Student: The target is the protein with UniProt accession Q9LMT1: MLEKESDLTAMEKPNNKHAADSFSSEDLVSPVKKAKKSEEVSGGGEAVAAVGNREAEEDKPSFVSEEKKEFLVEADVAEDKGARHTMEDVWVVLPDASLDFPGTLRCAHFAIYDGHGGRLAAEFAKKHLHLNVLSAGLPRELLDVKVAKKAILEGFRKTDELLLQKSVSGGWQDGATAVCVWILDQKVFVANIGDAKAVLARSSTTNELGNHTEAGNPLKAIVLTREHKAIYPQERSRIQKSGGVISSNGRLQGRLEVSRAFGDRHFKKFGVSATPDIHAFELTERENFMILGCDGLWEVFGPSDAVGFVQKLLKEGLHVSTVSRRLVKEAVKERRCKDNCTAIVIVFKRV

The starting nanobody is: QVQLVESGGGLVQAGGSLRLSCAASGSTFSSYVMGWYRQAPGKQRELVAAIYSKGSTRYGDFVKGRFTISRGNAKNTVYLQMNSLSVEDTAVYYCAAEVEVEDSETGFYYTEYYWGQGTQVTVSS

Predicted complex (target, then binder):
Amino acid sequence: MLEKESDLTAMEKPNNKHAADSFSSEDLVSPVKKAKKSEEVSGGGEAVAAVGNREAEEDKPSFVSEEKKEFLVEADVAEDKGARHTMEDVWVVLPDASLDFPGTLRCAHFAIYDGHGGRLAAEFAKKHLHLNVLSAGLPRELLDVKVAKKAILEGFRKTDELLLQKSVSGGWQDGATAVCVWILDQKVFVANIGDAKAVLARSSTTNELGNHTEAGNPLKAIVLTREHKAIYPQERSRIQKSGGVISSNGRLQGRLEVSRAFGDRHFKKFGVSATPDIHAFELTERENFMILGCDGLWEVFGPSDAVGFVQKLLKEGLHVSTVSRRLVKEAVKERRCKDNCTAIVIVFKRV
Amino acid sequence: QVQLVESGGGLVQAGGSLRLSCAASGSTFSSYVMGWYRQAPGKQRELVAAIYSKGSTRYGDFVKGRFTISRGNAKNTVYLQMNSLSVEDTAVYYCAAEVEVEDSETGFYYTEYYWGQGTQVTVSS
Repeated sequence: MLEKESDLTAMEKPNNKHAADSFSSEDLVSPVKKAKKSEEVSGGGEAVAAVGNREAEEDKPSFVSEEKKEFLVEADVAEDKGARHTMEDVWVVLPDASLDFPGTLRCAHFAIYDGHGGRLAAEFAKKHLHLNVLSAGLPRELLDVKVAKKAILEGFRKTDELLLQKSVSGGWQDGATAVCVWILDQKVFVANIGDAKAVLARSSTTNELGNHTEAGNPLKAIVLTREHKAIYPQERSRIQKSGGVISSNGRLQGRLEVSRAFGDRHFKKFGVSATPDIHAFELTERENFMILGCDGLWEVFGPSDAVGFVQKLLKEGLHVSTVSRRLVKEAVKERRCKDNCTAIVIVFKRV
Repeated sequence: QVQLVESGGGLVQAGGSLRLSCAASGSTFSSYVMGWYRQAPGKQRELVAAIYSKGSTRYGDFVKGRFTISRGNAKNTVYLQMNSLSVEDTAVYYCAAEVEVEDSETGFYYTEYYWGQGTQVTVSS
């Protein structure tokens, strides 16, 4: 349902300036002068490999170091083919994403790769992107936002470079979009190429007395990603400078709707890029959960609608695994999503 | 700012049909989630139909196959074809748009909702 009657008053002319200021990219630099910096010793838990799509057993949502932690992160995924014959969505859920790169910073990683023209590019990205980001120097000891963004950027570049080499030798025509999250300590990094989307559910509360803050108020949906389509100005400019033609239906060379993706070997010369947008923000008590979704989810859910659906289930005490399954089931069974549908729900709990 | 203008309302006899139209402003209409809501006197506003950017549709339970939502992206217009109308369908019908709006300072997007002024539909017995 696009919007319930009970939500009409919440939709009336919201003051968007206040929300934007609270969640801007200037949150990249914590204004903390000293206080107790969160220093987390990694380890003590087992690494959860990016394996299997049907992770059911081991309801161990996260690993907690002995250091004081402000947040516990719990996440799970659900997927469904929808009305398609094949499943070309691929996902990663790693609440402990250290792998062979130990360090004192907490490291978690979540991703959805939405394959097109086959699943090979999406599977390649699942297998290689996070490892390439780690190898490119993702911080494991001392958090540095610029270093983290550079590692993510290089990881995307390297992954696409290797994928294109494999595509030439293997005759692959596949491509994949991506929406990715890394959590380092208390900072969240969101990177995307294409039209998969990440949405943050954030309370509008500020503080004390008389405020009906997070207890009873609807959460705000903040869209953390920008779609990359050939028709959008920045993307169109790059494509046209590379000699690409955007047809009247908005597709590059009449074929490709997205302007950024892994793979798509034959379109790279026309300006299709694997360069991500990268944004970061600090976790505070206001960030309740995130939803990552392929375009199939967002085809039948508006961002506010999805946040409301998930919030209701979490308030009922349901575990994130059930919440993610219910979200995808609603999309496919009740809302008749025809496309592949994959969602990751990431819940931030204060400890 | 997105502006929405409804038309096509009026008086109709039970069993009749009406077609509502909603013209929308904005250069990114094809990305909007468009909808029709209705509100009868003394009642809460309720969803009648929604159409998503890629053409998926939803209907309120009371519609029972009688109404059809469609969109003409070239004309920035959403339509509601209402058939087999009954007195219970008497209400003000509102066009609505869910729009993602970029904050130029942060690059993040907020979901904003825009509403038309409404058009009256009256079904006589």

Tutor: Every structure and binding effect here is a computed prediction, not a measurement.

Student: Numbering sequentially along each chain, what do the binder mutations Val33→Ala and Gly35→Ser in CDR1 do?

Tutor: They leave predicted binding equally poor. Neither version docks convincingly, so the parent sequence stays.

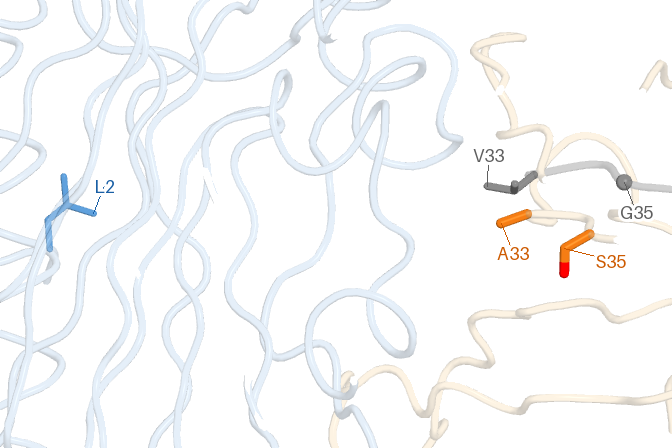
Val33→Ala and Gly35→Ser with target Leu2, showing old side chains in gray, new ones in orange and target residues in blue. These views use one predicted model apiece and draw its polar contacts as dashes; a bond that most other predictions lack is treated as absent in the text.

Student: Is binding increased, decreased or unchanged by Tyr113→Arg in CDR3?

Tutor: Unchanged in the prediction, with still no reliable placement. The mutation is dropped.

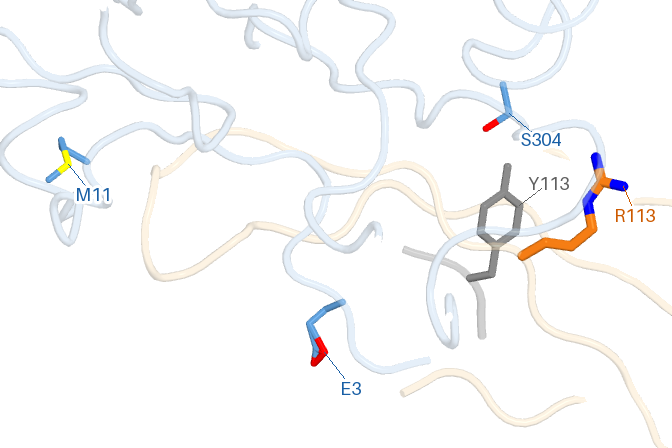
Tyr113→Arg with target Glu3, Met11 and Ser304.

Student: Is binding enhanced by Ser27→Phe with Val33→Ala in CDR1?

Tutor: Yes, predicted binding is enhanced, and this becomes the parent sequence. The binder now docks, but neither new residue consistently touches the target, so contacts don't explain the gain.

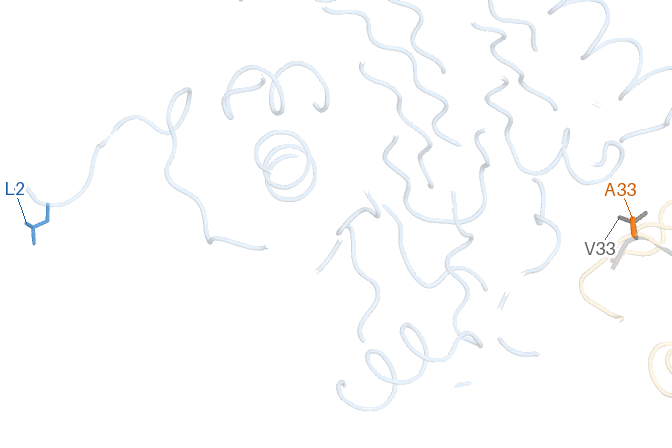
Val33→Ala with target Leu2.

Student: In CDR3, Glu98 hydrogen-bonds to target Ser304, while Glu100 and Glu112 form salt bridges with target Lys197 and Lys220. Would binding be better or worse after Glu98→Ser, Glu100→Val and Glu112→Gln?

Tutor: Worse, the model suggests, so the parent sequence stays. Reliable docking disappears, plausibly because three carboxylates with polar partners go at once.

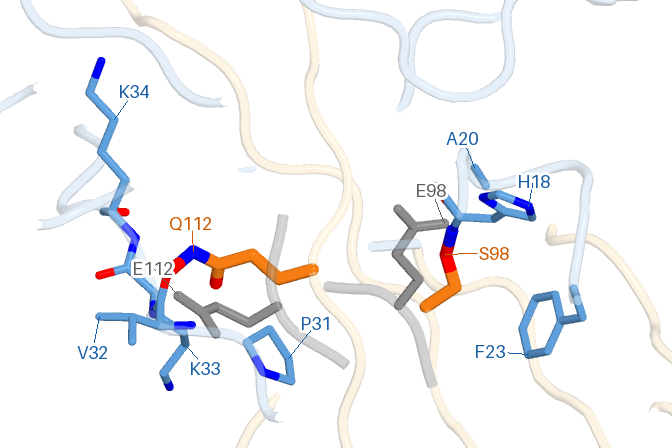
Glu112→Gln and Glu98→Ser, with the old binder overlaid on the new pose and target Val32, Lys33 and Lys34.

Student: Binder Phe27, Thr28, Val101 and Thr106 lack stable contacts. Is combining Phe27→Ser, Thr28→Ile, Val101→Thr and Thr106→Ile affinity-enhancing, affinity-reducing or neutral?

Tutor: Strongly affinity-enhancing, as modelled, and all four carry forward. The binder sits differently, with Ile106 against target Ile222. That hydrophobic contact may help, but its share can't be separated from the other three mutations, which make no lasting contact.

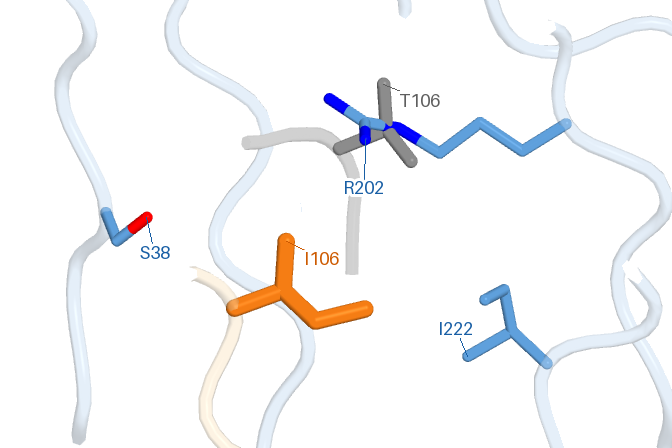
Thr106→Ile, with the old binder overlaid on the new pose and target Arg202 and Ile222.

Student: Binder Phe108 rests against target Ile222, Leu224 and His279. Binder Tyr109 lies on target Arg226 and pairs backbones with Val223. What do Phe108→Val and Tyr109→Glu do?

Tutor: They severely impair predicted binding and are discarded. No credible pose remains, probably because a small valine and a charged glutamate can't replace the packing of two aromatic rings.

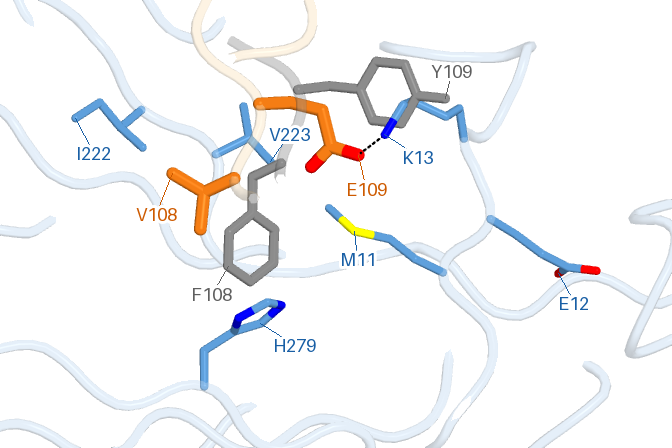
Phe108→Val and Tyr109→Glu, with the old binder overlaid on the new pose and target Ile222, Val223 and His279.

Student: Binder Ser104 has no regular partner, and Ile106 meets target Ile222. How would you classify Ser104→Glu with Ile106→Gln?

Tutor: Predicted binding is increased, giving a new parent sequence. The pose shifts, Glu104 grazes target Lys13, Gln106 grazes target Met1 and Leu2, and binder Phe108 leaves target His279. Such marginal contacts don't account for the improvement.

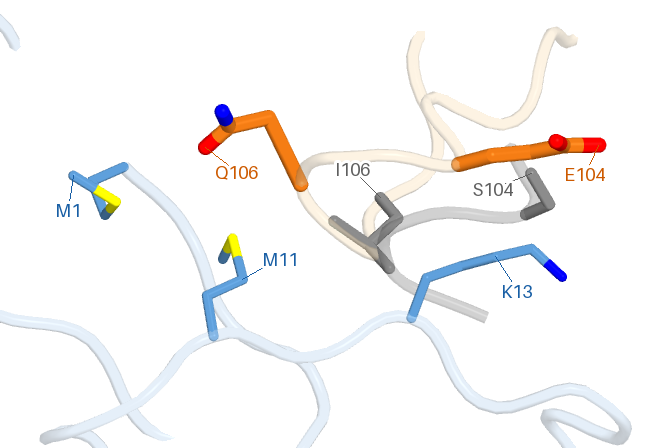
Ile106→Gln and Ser104→Glu, with the old binder overlaid on the new pose and target Met1 and Lys13.

Student: Binder Tyr32 sits against target Pro303, and Glu100 now forms a salt bridge with target Arg226. Do Tyr32→Ile and Glu100→Tyr enhance binding?

Tutor: No, predicted binding is greatly diminished, and neither is kept. In a different pose, Ile32 meets target Glu5, Ser6 and Leu8, while Tyr100's contacts include hydrogen bonds to target Ser6 and Lys197. These apparently can't replace the original ring packing and charge pair.

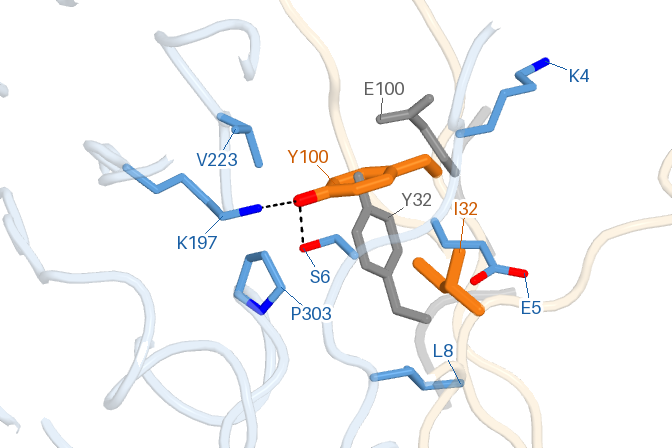
Glu100→Tyr and Tyr32→Ile, with the old binder overlaid on the new pose and target Glu5, Ser6, Lys197 and Pro303.

Student: Binder Ser56 brushes target Glu299 and Val300. Binder Thr111 touches target Pro303 and hydrogen-bonds to Ser304 and the Ala221 backbone. Would Ser56→Met with Thr111→Phe bind better or worse?

Tutor: Far worse, by prediction, so the parent sequence stands. The binder repositions, with Met56 on target Val300. Phe111 keeps the backbone bond and contacts target Val223 and Pro303, but loses the Ser304 bonds. Threonine's missing hydroxyl may be part of the cost.

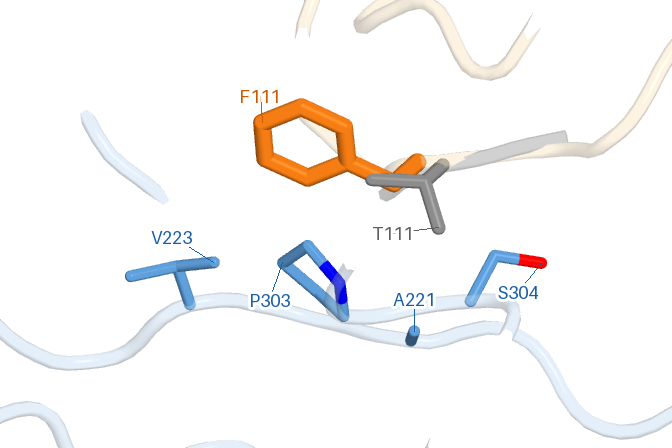
Thr111→Phe with target Ala221, Val223, Pro303 and Ser304.

Student: Ser53 in CDR2 has no steady partner, and Gln106 only skims the target. How does Ser53→Arg with Gln106→Thr classify?

Tutor: Affinity-enhancing in the model, and both are kept. In a new pose, Arg53 contacts target Met11 and forms a salt bridge with Glu227, perhaps outweighing repulsion from target Lys197. Thr106 lightly touches target Arg202 and Ile222. Either mutation could contribute.

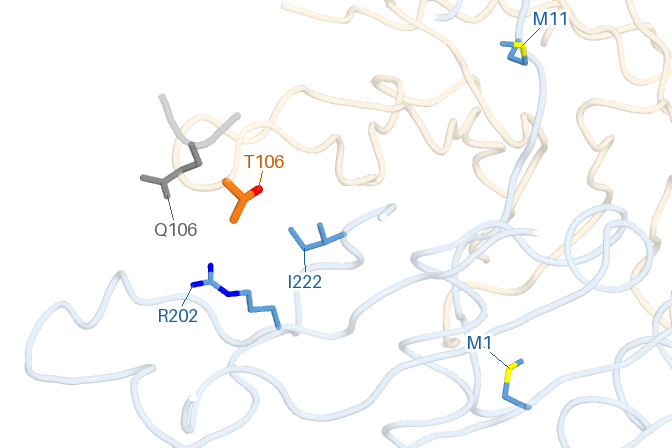
Gln106→Thr with target Met1, Arg202 and Ile222.

Student: Binder Phe29 leans on target Lys13, Lys54 pairs with target Asp195 and Asp295, and Thr111 still bonds to target Ala221 and Ser304. What do Phe29→Val, Lys54→His and Thr111→Leu do?

Tutor: They sharply impair predicted binding and are rejected. No dependable pose survives. Mostly neutral histidine is a poor salt-bridge partner, leucine lacks a hydroxyl and valine offers less surface, so any could be responsible.

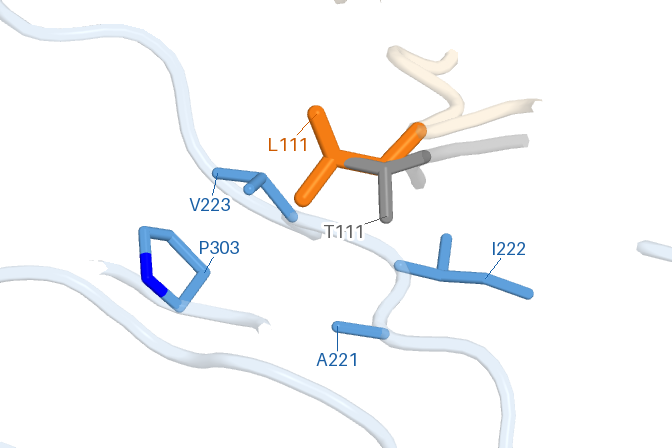
Thr111→Leu, with the old binder overlaid on the new pose and target Ala221, Val223 and Pro303.

Student: Binder Ala33 and Ala50 make no persistent contact, while Arg53 pairs with target Glu227. Does binding increase or decrease with Ala33→Glu, Ala50→Trp and Arg53→Val?

Tutor: Computed binding decreases greatly, so the parent sequence remains. Docking becomes uncertain. The arginine's salt bridge is gone, but charge and bulk replacing two alanines might also disturb the binder's own loops.

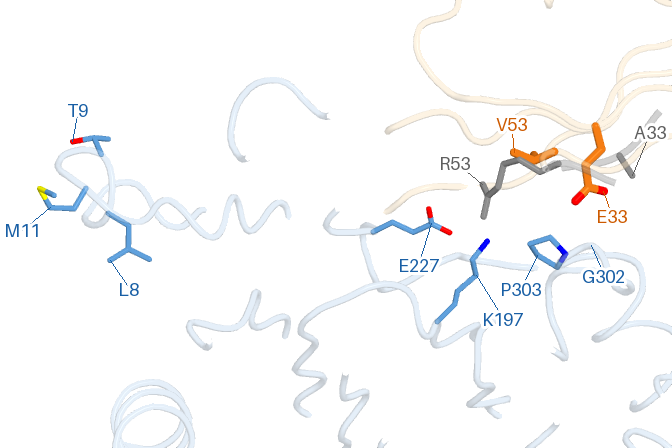
Arg53→Val and Ala33→Glu with target Met11, Lys197 and Glu227.

Student: Starting from those same contacts, with binder Tyr109 on target Arg226, is binding enhanced by Ala50→Val, Arg53→Ser and Tyr109→Trp?

Tutor: Yes, it is predicted to be, and this becomes the parent sequence. Trp109 keeps the backbone bond to target Val223 and covers both Val223 and Arg226, so its larger ring may help. Binder Val50 and Ser53 have no steady partners, suggesting Arg53 is dispensable here. As the pose shifts, binder Thr106 settles against target Arg202, and binder Lys54 loses target Asp195.

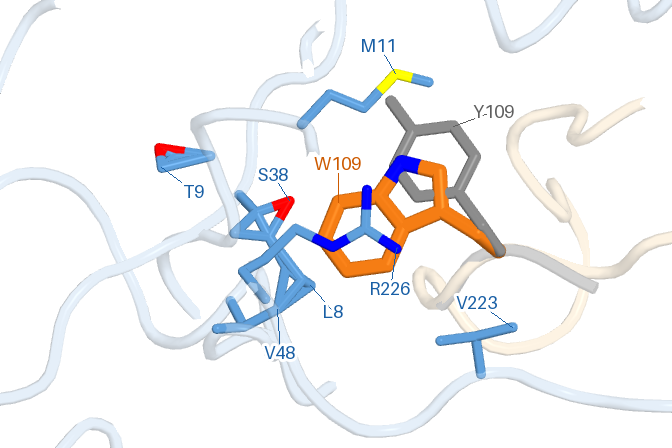
Tyr109→Trp, with the old binder overlaid on the new pose and target Val223 and Arg226.

Student: Binder Tyr52 lies across target Glu299, Val300 and Phe301, hydrogen-bonding to Val300's backbone. Binder Tyr32 and Tyr113 touch target Pro303 and Ser304. Would binding be better or worse after Tyr32→Ile, Tyr52→Trp and Tyr113→Thr?

Tutor: It is expected to be far worse, and the variant is dropped. In another pose, Ile32 meets target Lys4 and Glu5, Trp52 spans target Glu3, Lys4, Glu299 and Val300, and Thr113 grazes target Met1. Together, the tyrosines probably fit the original patch better.

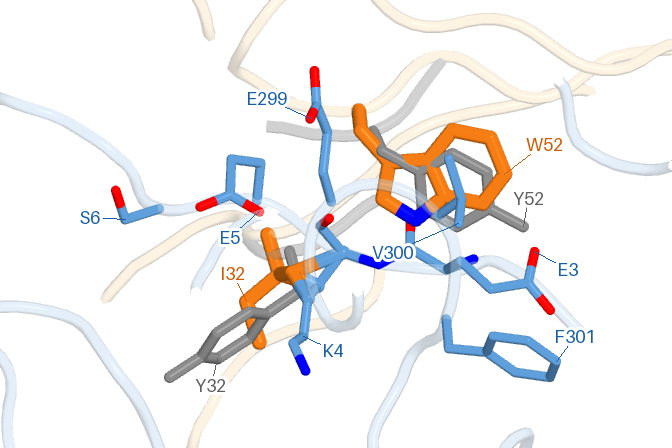
Tyr52→Trp and Tyr32→Ile, with the old binder overlaid on the new pose and target Lys4, Glu5, Glu299 and Val300.

Student: Which design is best overall?

Tutor: The one carrying Thr28→Ile, Val33→Ala, Ala50→Val, Val101→Thr, Ser104→Glu and Tyr109→Trp. It has a confidently modelled interface and is predicted to bind far better than the start: QVQLVESGGGLVQAGGSLRLSCAASGSIFSSYAMGWYRQAPGKQRELVAVIYSKGSTRYGDFVKGRFTISRGNAKNTVYLQMNSLSVEDTAVYYCAAEVETEDEETGFWYTEYYWGQGTQVTVSS

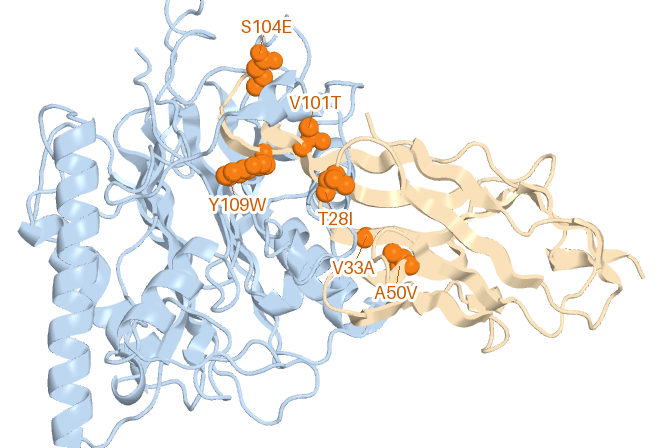
The final complex, with the target pale blue, the binder pale orange and side chains differing from the start as orange spheres.

Student: What does this target want from a binder?

Tutor: The predictions favor a CDR3 whose backbone pairs with the target strand at Ala221 and Val223. Binder aromatics at 108 to 110 cover target Ile222, Val223, Leu224 and Arg226, while binder Thr111 and Glu98 hydrogen-bond to target Ser304. Acidic binder residues meet basic target ones: Glu100 with Arg226, Asp103 with Lys220, and Glu105 with Arg202 and Arg286, though Asp103 and Glu105 are never varied.

They also favor binder tyrosines at 32, 52 and 113 along target Glu299 to Ser304, and binder Lys54 near target Glu227. They disfavor shrinking the aromatics, stripping the CDR3 acids or putting a hydrophobic side chain at 111, although these lessons come from combined mutations, so each position's share remains an inference.